# Designing a nanobody against a Flavobacterium EssD-like domain

The site on this target posed a problem of mixed chemistry. Methionine, phenylalanine and isoleucine side chains offered nonpolar surface to cover, but they lay among charged residues, loop backbone and the edge of a strand. A binder had to bury the greasy parts while accommodating the polar groups around them.

The target was a type VII secretion system protein EssD-like domain-containing protein from an unclassified Flavobacterium, and the sequence may represent one domain of it. The binder was a 117-residue nanobody. All structures and binding effects described here were inferred by computation, and none was observed in an experiment.

Target sequence: MKKIFYFLFFLISVAMNAQNEPYDFSDLDTREKVISKAKTSSALQRNLLISEEFNGKDEFMNIVYITKEAAEKKLKIEERIIESLNQGKELSIQINPIYKGKSFVPEKIIIQISGDENFTEEILVW

Starting nanobody: EVQLVESGGGLVQTGGSLRLSCTASGSISSFSAMGWYRQVPGTQYELVAGILSNDKASYEDSVKGRFTISRDNAKNTLYLQMNSLKPEDTGMYYCAGLDVTGAEISWGQGTQVTVSS

Here is the predicted structure of the unmutated complex.
């Protein structure tokens, strides 16, 4: 009984750690490596920092490479912002990618909203 | 609204050098990325070099090893050092930047670079 209980607890701990294994993109220190990684792996995808919903353009300066999870969270935050704008709220939007070391993949994206609503969202990439 | 103004273009012989400058009317530290673009008449704009806020640079293949992008936040200036110039480098060169505070791309008016054989 005691032995079986400890074994089950250990399995849960291992599973939880495996679920949250962090990405490491520190070796993607050229744009070519990031583009290649995005083409050959589901770990990264091309994303417009300022999405087309906000009139973002497909230009070098507006392109980031982020995880699927980060892109999904970004989309959810953008849907919240769009809903507020459709309700007639006046908002100022700041979108800032924060890089780690020499990587071309941002560590995180910070979205700051001010005006009729005030909030900050942090989107962790790696 | 930050304005970008290019300078340093001109006529130079093959093998020569030029340094382009792009001076901002405000702080360039608020740009998440900046770049130099060029256009040869009758063609599309092409990115020549780009720089991220961590100072990591990306270059078009034809200019790698010859061109260097850099910036000086204290002077609010982006630079493009162009060495070993070729006639193929002839074009109008534009500075651009994405300002995180306005969520908008700012473009300069361009500076002409002409490389003679």
């Amino acid at each position: 009984m005691k032995k079986i209980f400890y074994f089950l607890f250990f399995l849960i701990s291992v599973a939880m750690n495996a679920q949250n294994e962090p990405y490491d993109f520190s070796d993607l220190d050229t744009r070519e490596k990031v583009i290649s990684k995005a083409k050959t792996s589901s770990a990264l995808q091309r994303n417009l920092l300022i999405s087309e919903e906000f009139n973002g353009k497909d230009e070098f300066m507006n392109i980031v490479y982020i995880t699927k999870e980060a892109a999904e969270k970004k989309l959810k935050i953008e849907e919240r912002i769009i809903e507020s704008l459709n309700q007639g709220k006046e908002l100022s939007i700041q979108i800032n990618p924060i890089y780690k070391g020499k990587s071309f993949v941002p560590e995180k994206i910070i979205i700051q909203i001010s005006g009729d609503e005030n909030f900050t969202e942090e989107i962790l990439v790696w | 609204e930050v304005q970008l103004v290019e300078s340093g273009g001109g006529l130079v012989q093959t093998g020569g050098s030029l340094r382009l400058s792009c001076t901002a009317s405000g702080s360039i530290s608020s740009f998440s990325a900046m770049g130099w673009y060029r256009q040869v008449p009758g063609t599309q704009y092409e990115l020549v070099a780009g720089i991220l806020s961590n100072d990591k640079a990306s270059y078009e293949d034809s200019v790698k090893g010859r061109f260097t992008i850099s910036r000086d936040n204290a002077k609010n200036t982006l630079y493009l050092q162009m060495n070993s110039l070729k006639p193929e480098d002839t074009g109008m060169y534009y500075c651009a930047g994405l300002d995180v505070t306005g969520a908008e791309i700012s473009w300069g008016q361009g500076t002409q670079v002409t490389v003679s054989s």

Residues are numbered sequentially along each chain, not by an antibody scheme. In the starting model, the nanobody's CDR2 lay against the target's Phe60, Tyr99 and Phe104, while CDR3 reached Ile50 and the strand around Ile95. Side chains from CDR1, CDR3 and the framework surrounded the target's Met61. Each round mutated the parent, meaning the best design up to that point, and was judged against it.

## Round 1: p.Ser53Arg

The CDR2 mutation p.Ser53Arg was predicted to weaken binding severely. The serine had only grazed the target's Pro97 and Tyr99, and with arginine there the complex could not be modelled reliably. A long, charged side chain may have had no room so close to the target, though no dependable structure was available to show it. The starting design remained the parent.

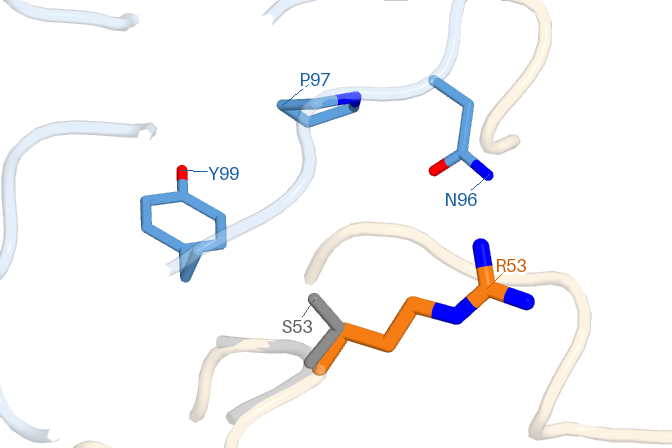
The p.Ser53Arg variant is laid onto the parent's pose near target Asn96, Pro97 and Tyr99, with the old side chain gray, the new one orange and target residues blue. Only one of the repeated predictions is pictured each time, with dashes for its possible hydrogen bonds; the discussion ignores those that don't recur across predictions.

## Round 2: p.Ser58Glu

With p.Ser58Glu, also in CDR2, predicted affinity fell sharply. Serine had touched the target's Arg31 and Phe104, whereas glutamate kept only Arg31, and the binder's Tyr37 lost its hydrogen bond to target Glu59. Despite the neighboring arginine, a carboxylate was probably a poor match for a spot bordered by aromatic rings and the target's own Glu32. The mutation was dropped.

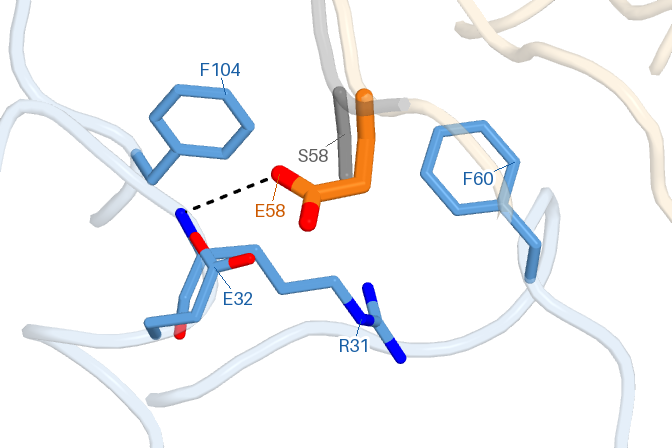
Binder mutation p.Ser58Glu is shown with target Arg31, Glu32, Phe60 and Phe104.

## Round 3: p.Ile105Thr

In CDR3, p.Ile105Thr was predicted to strengthen binding. Isoleucine had rested against the target's Glu59 and Met61, and threonine kept the methionine contact. The binder's Trp107 also reached Met61, although Tyr37 lost its hydrogen bond to Glu59. A smaller, partly polar side chain plausibly suited this boundary between an acid and a hydrophobic patch. This variant became the parent.

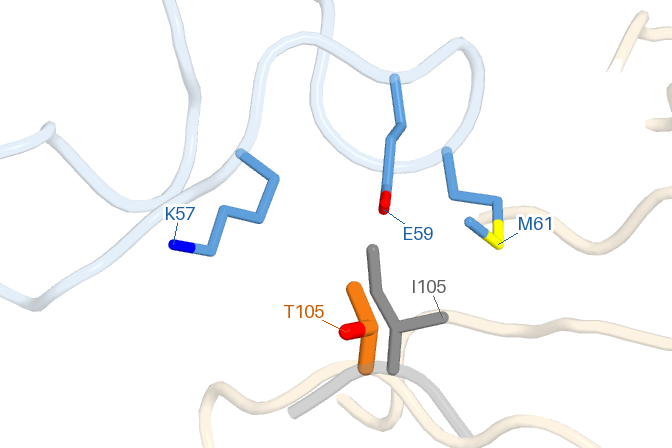
Binder mutation p.Ile105Thr is shown with target Lys57, Glu59 and Met61.

## Round 4: p.Lys56Ala

Predicted affinity rose with p.Lys56Ala in CDR2. The lysine had hydrogen-bonded to the backbone of target Asp29 and lain against Lys102 and Phe104, of which alanine retained only Phe104. Elsewhere, the binder's Ser58 gained contact with target Phe60, and Trp107 lost its contact with Met61. Removing a flexible positive charge from beside the target's Lys102 may have been worth more than the hydrogen bond. The new parent carried Ala56 and Thr105.

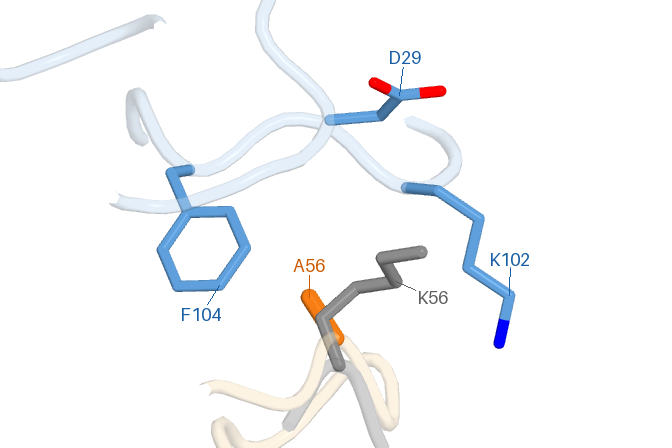
Binder mutation p.Lys56Ala is shown with target Asp29, Lys102 and Phe104.

## Round 5: p.Ser58Met

The mutation p.Ser58Met left predicted affinity essentially unchanged. Methionine met the same target residues as serine, Arg31, Phe60 and Phe104, while the binder's Leu52 slipped off Phe60. The longer nonpolar chain apparently fitted but found no new partner, and the parent was retained.

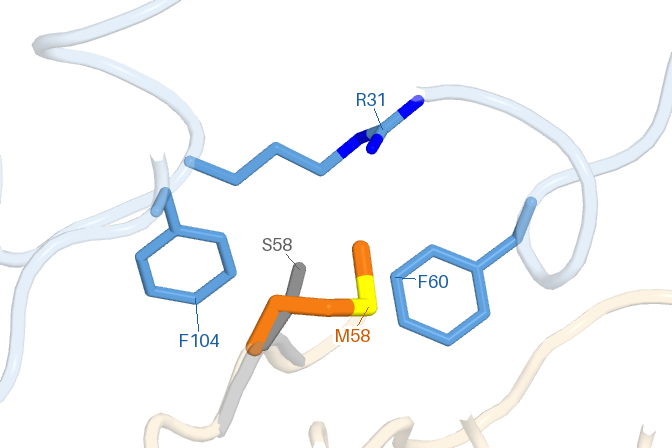
Binder mutation p.Ser58Met is shown with target Arg31, Phe60 and Phe104.

## Round 6: p.Ser58His

At the same position, p.Ser58His was predicted to be harmless but no help. The imidazole ring preserved the contacts with the target's Arg31, Phe60 and Phe104. Together with the methionine result, this suggested that glutamate's trouble had been its charge more than its size. The parent kept its serine.

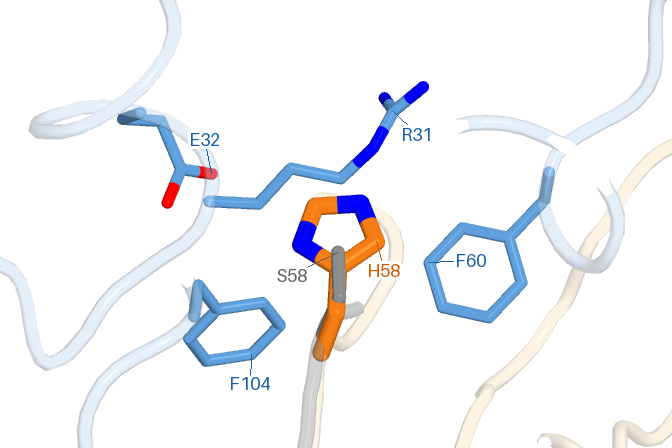
Binder mutation p.Ser58His is shown with target Arg31, Glu32, Phe60 and Phe104.

## Round 7: p.Ser58Thr + p.Gly97Lys

The pair p.Ser58Thr + p.Gly97Lys came out far behind in the prediction, with no trustworthy binding arrangement. In the parent, Ser58 had touched the target's Arg31, Phe60 and Phe104, and Gly97 in CDR3 had just brushed Met61. Forcing a charged lysine in beside that methionine seemed the likelier cause, since position 58 had accepted larger residues. Neither mutation was tested alone, however, and both were discarded.

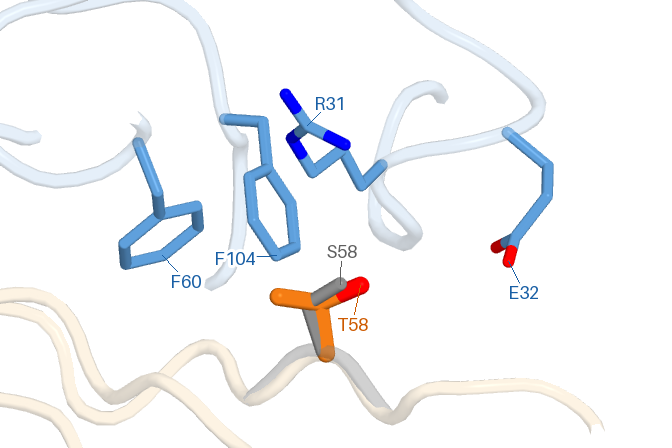
The binder's p.Ser58Thr mutation is shown with the variant laid onto the parent's pose, near target Arg31, Glu32, Phe60 and Phe104.

## Round 8: p.Ile51Leu

Predicted affinity held level with p.Ile51Leu in CDR2. Both isomers made only glancing contact with the target's Phe60, so rearranging the branch of this side chain probably changed little that the target could sense. The parent stayed as it was.

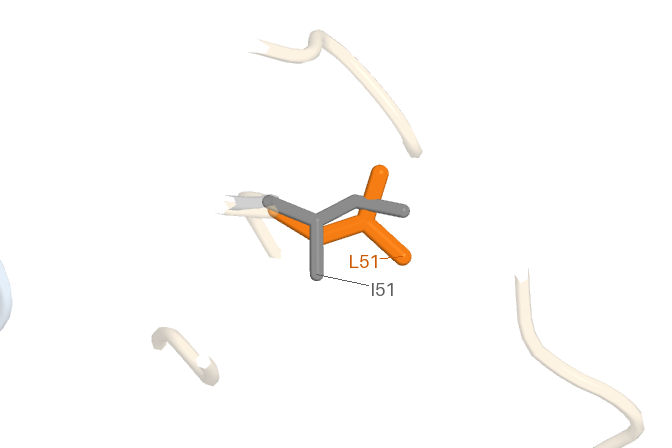
Binder mutation p.Ile51Leu is shown with no target residue close enough to be drawn.

## Round 9: p.Thr101Ser

The CDR3 mutation p.Thr101Ser made no appreciable difference to predicted binding. In this parent, threonine only skimmed the target's Gln94, and serine did the same. The methyl group that distinguished them seemed to contribute little, and the mutation was not carried forward.

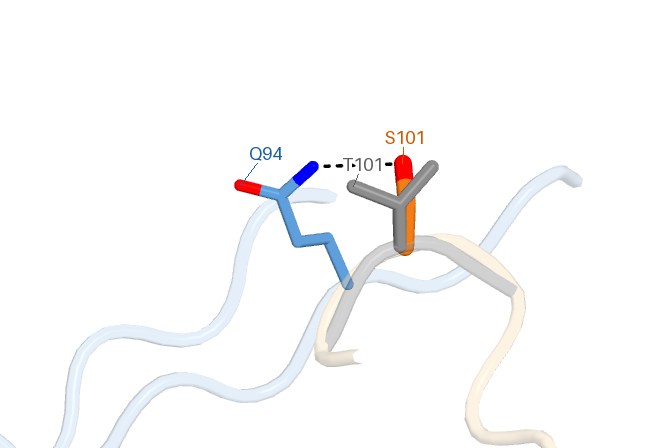
Binder mutation p.Thr101Ser is shown with target Gln94.

## Round 10: p.Val100Leu

Predicted affinity was lower with p.Val100Leu in CDR3. Valine had nestled against the target's Ile95 and Asn96, whereas leucine touched Gln94 and Asn96, and the binder's Leu52 lost contact with target Phe60. Valine's short, beta-branched side chain favors extended backbone and may have suited this strand edge better. The parent kept Val100.

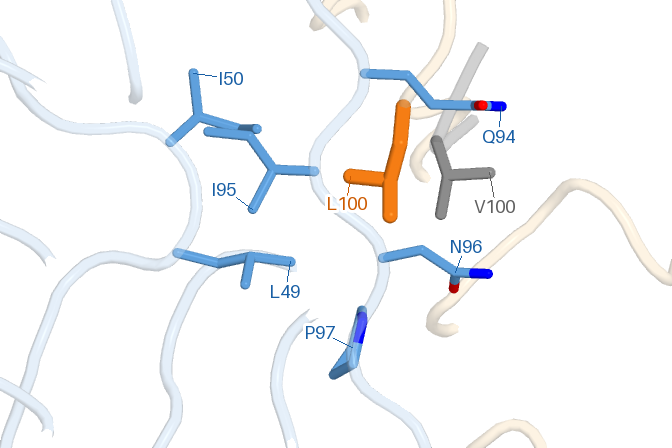
Binder mutation p.Val100Leu is shown with target Leu49, Ile50, Gln94, Ile95, Asn96 and Pro97.

## Round 11: p.Ala33Val

In CDR1, p.Ala33Val was predicted to be harmful. Valine touched the target's Met61, as alanine had, but the binder's Leu52 lost target Phe60, and its Ala103 moved from target Ile50 to Asn55. These shifts suggested that the extra methyl groups crowded an already filled space and displaced the neighboring loops. Alanine was retained.

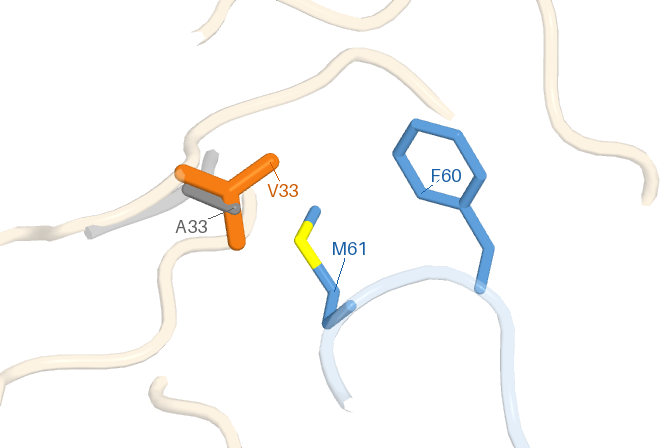
Binder mutation p.Ala33Val is shown with target Phe60 and Met61.

## Round 12: p.Ser32Ala

The adjacent CDR1 mutation p.Ser32Ala was neutral in the prediction. Either residue rested against the target's Pro97. A proline ring offers mainly nonpolar surface, which may explain why the serine hydroxyl was dispensable. The parent was unchanged.

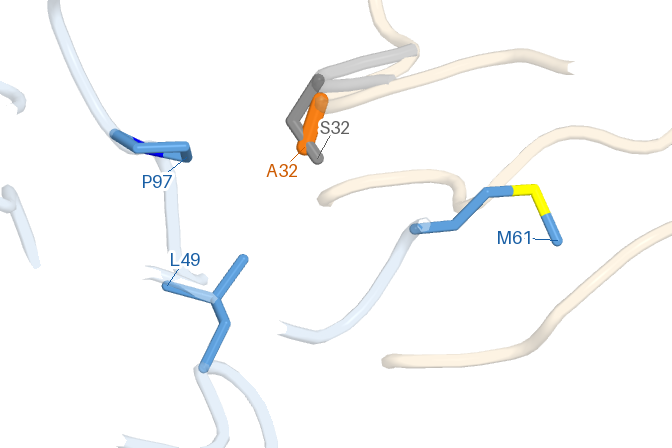
Binder mutation p.Ser32Ala is shown with target Leu49, Met61 and Pro97.

## Round 13: p.Ser58His + p.Gly102Arg

The combination p.Ser58His + p.Gly102Arg came out ahead in the prediction. His58 kept serine's contacts with the target's Arg31, Phe60 and Phe104, and Arg102 in CDR3, like the glycine before it, only grazed target Ile93. The new contacts arose elsewhere: the binder's Tyr37 hydrogen-bonded to the backbone of target Phe60, Leu98 reached target Leu49, and Trp107 returned to target Met61.

Because histidine alone had been neutral on this same parent, the gain pointed to Arg102, at least in the presence of His58. The arginine's own contacts did not explain it, although replacing a flexible glycine may have reshaped or steadied CDR3. Both mutations entered the parent.

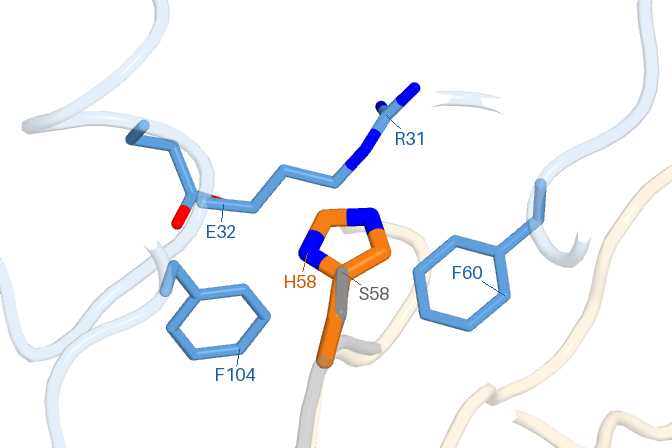
The p.Ser58His mutation of the binder's pair is shown with target Arg31, Glu32, Phe60 and Phe104.

## Round 14: p.Ala57Gln

Predicted affinity was about the same with p.Ala57Gln in CDR2. Like alanine, glutamine made only marginal contact with the target's Phe104. A hydrogen bond appeared elsewhere, between the binder's Trp107 and target Glu59, but brought no clear benefit. The mutation was not adopted.

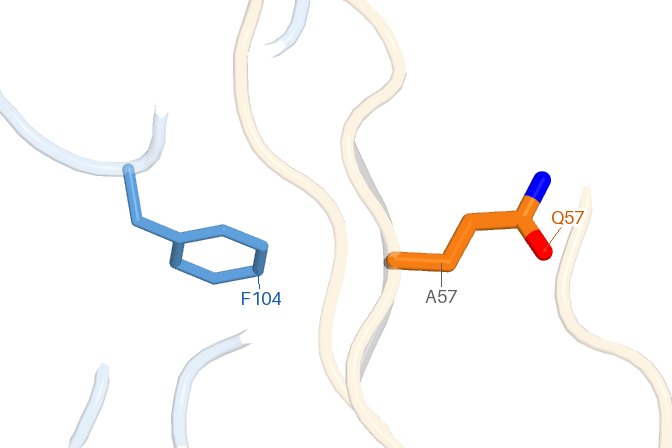
Binder mutation p.Ala57Gln is shown with target Phe104.

## Round 15: p.Leu52Val + p.Ala103Gly

Together, p.Leu52Val + p.Ala103Gly were predicted to weaken binding. In CDR2, Val52 still touched the target's Tyr99 and Phe104 but fell short of Phe60. In CDR3, Gly103 gave up alanine's contact with target Ile93 and merely brushed Ile50. The binder also lost the Tyr37 hydrogen bond to the target's Phe60 backbone, the His58 contact with target Phe104 and the Leu98 contact with target Leu49. Both mutations removed nonpolar surface, so either could have loosened the fit, and neither was kept.

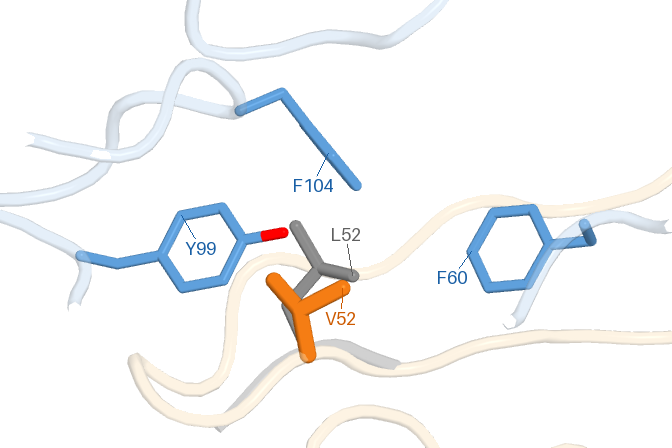
The p.Leu52Val mutation of the binder's pair is shown with target Phe60, Tyr99 and Phe104.

## Round 16: p.His58Ala

Trimming the ring away with p.His58Ala was predicted to be harmless, with no gain either. Even alanine maintained contact with the target's Arg31, Phe60 and Phe104, further evidence that histidine had not driven the improvement in round 13. His58 stayed in the parent.

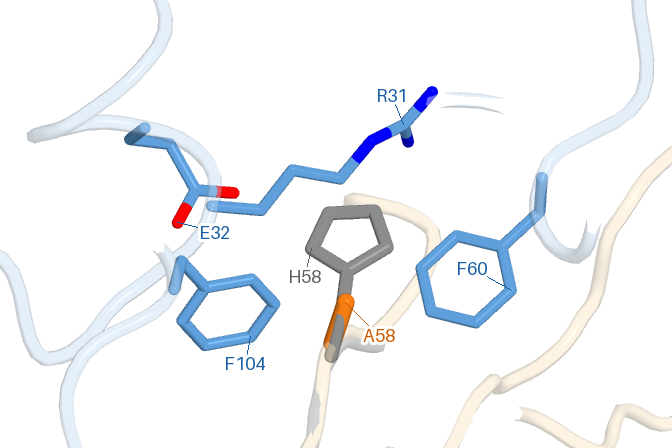
Binder mutation p.His58Ala is shown with target Arg31, Glu32, Phe60 and Phe104.

## Round 17: p.Gly35Ile

Predicted affinity fell with p.Gly35Ile in CDR1. Glycine had scarcely reached the target's Met61, whereas isoleucine pressed against both Phe60 and Met61. In exchange, the binder's Tyr37 lost its hydrogen bond to the Phe60 backbone, Leu52 lost Phe60, and Leu98 lost target Leu49. The added bulk probably acted as a wedge that held the surrounding residues off the target. The mutation was rejected.

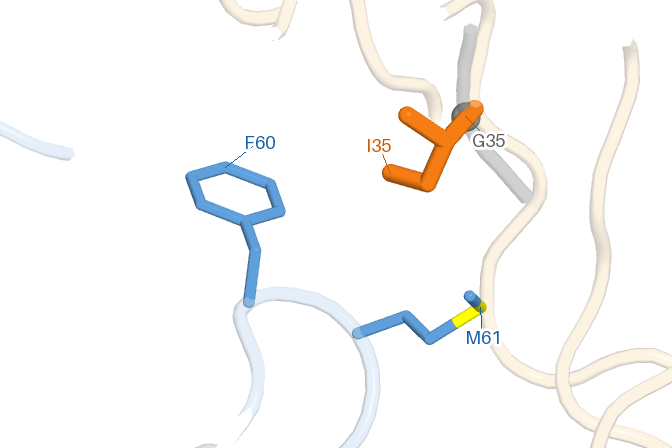
Binder mutation p.Gly35Ile is shown with target Phe60 and Met61.

## The resulting design

The best design overall came from round 13 and carried p.Lys56Ala + p.Ser58His + p.Gly102Arg + p.Ile105Thr. Its predicted affinity was much higher than that of the starting nanobody, and its interface was modelled with confidence.

Final nanobody: EVQLVESGGGLVQTGGSLRLSCTASGSISSFSAMGWYRQVPGTQYELVAGILSNDAAHYEDSVKGRFTISRDNAKNTLYLQMNSLKPEDTGMYYCAGLDVTRAETSWGQGTQVTVSS

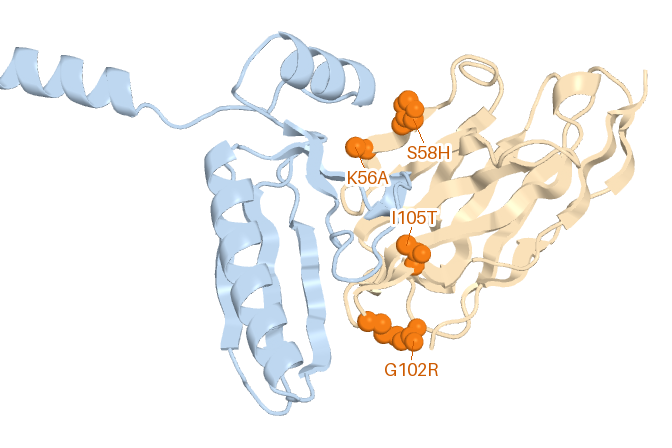
The whole final complex is shown with the target pale blue, the binder pale orange and the side chains that differ from the start as orange spheres.

## What this target wants from a binder

The predictions favored a close, largely nonpolar fit around the target's Phe60 and Met61. The binder's Ala33, Tyr37, Ala96, Leu98, Thr105 and Trp107 enclosed the methionine, while Leu47 and Leu52 covered the phenylalanine. Leu52 also met target Tyr99 and Phe104, and Leu98 extended to target Leu49 and Ile50. Small residues were preferred at binder positions 33 and 35, where extra bulk lowered predicted affinity.

Polar contacts lined this core in the final model. The binder's Tyr37 hydrogen-bonded to the target's Phe60 backbone, Asn54 to the backbone of Gly101 and Ser103, and Thr105 to Glu59. Binder Val100 paired backbone to backbone with target Ile95, and binder Lys64 formed a salt bridge with target Glu32.

On the binder, the predictions favored alanine over lysine at 56, threonine over isoleucine at 105, valine over leucine at 100 and, alongside His58, arginine over glycine at 102. Position 58 accepted serine, alanine, methionine or histidine, and the changes tried at 32, 51, 57 and 101 mattered little. The modelled results argued against glutamate at 58, arginine at 53 and shrinking 52 and 103 together, and less certainly against lysine at 97.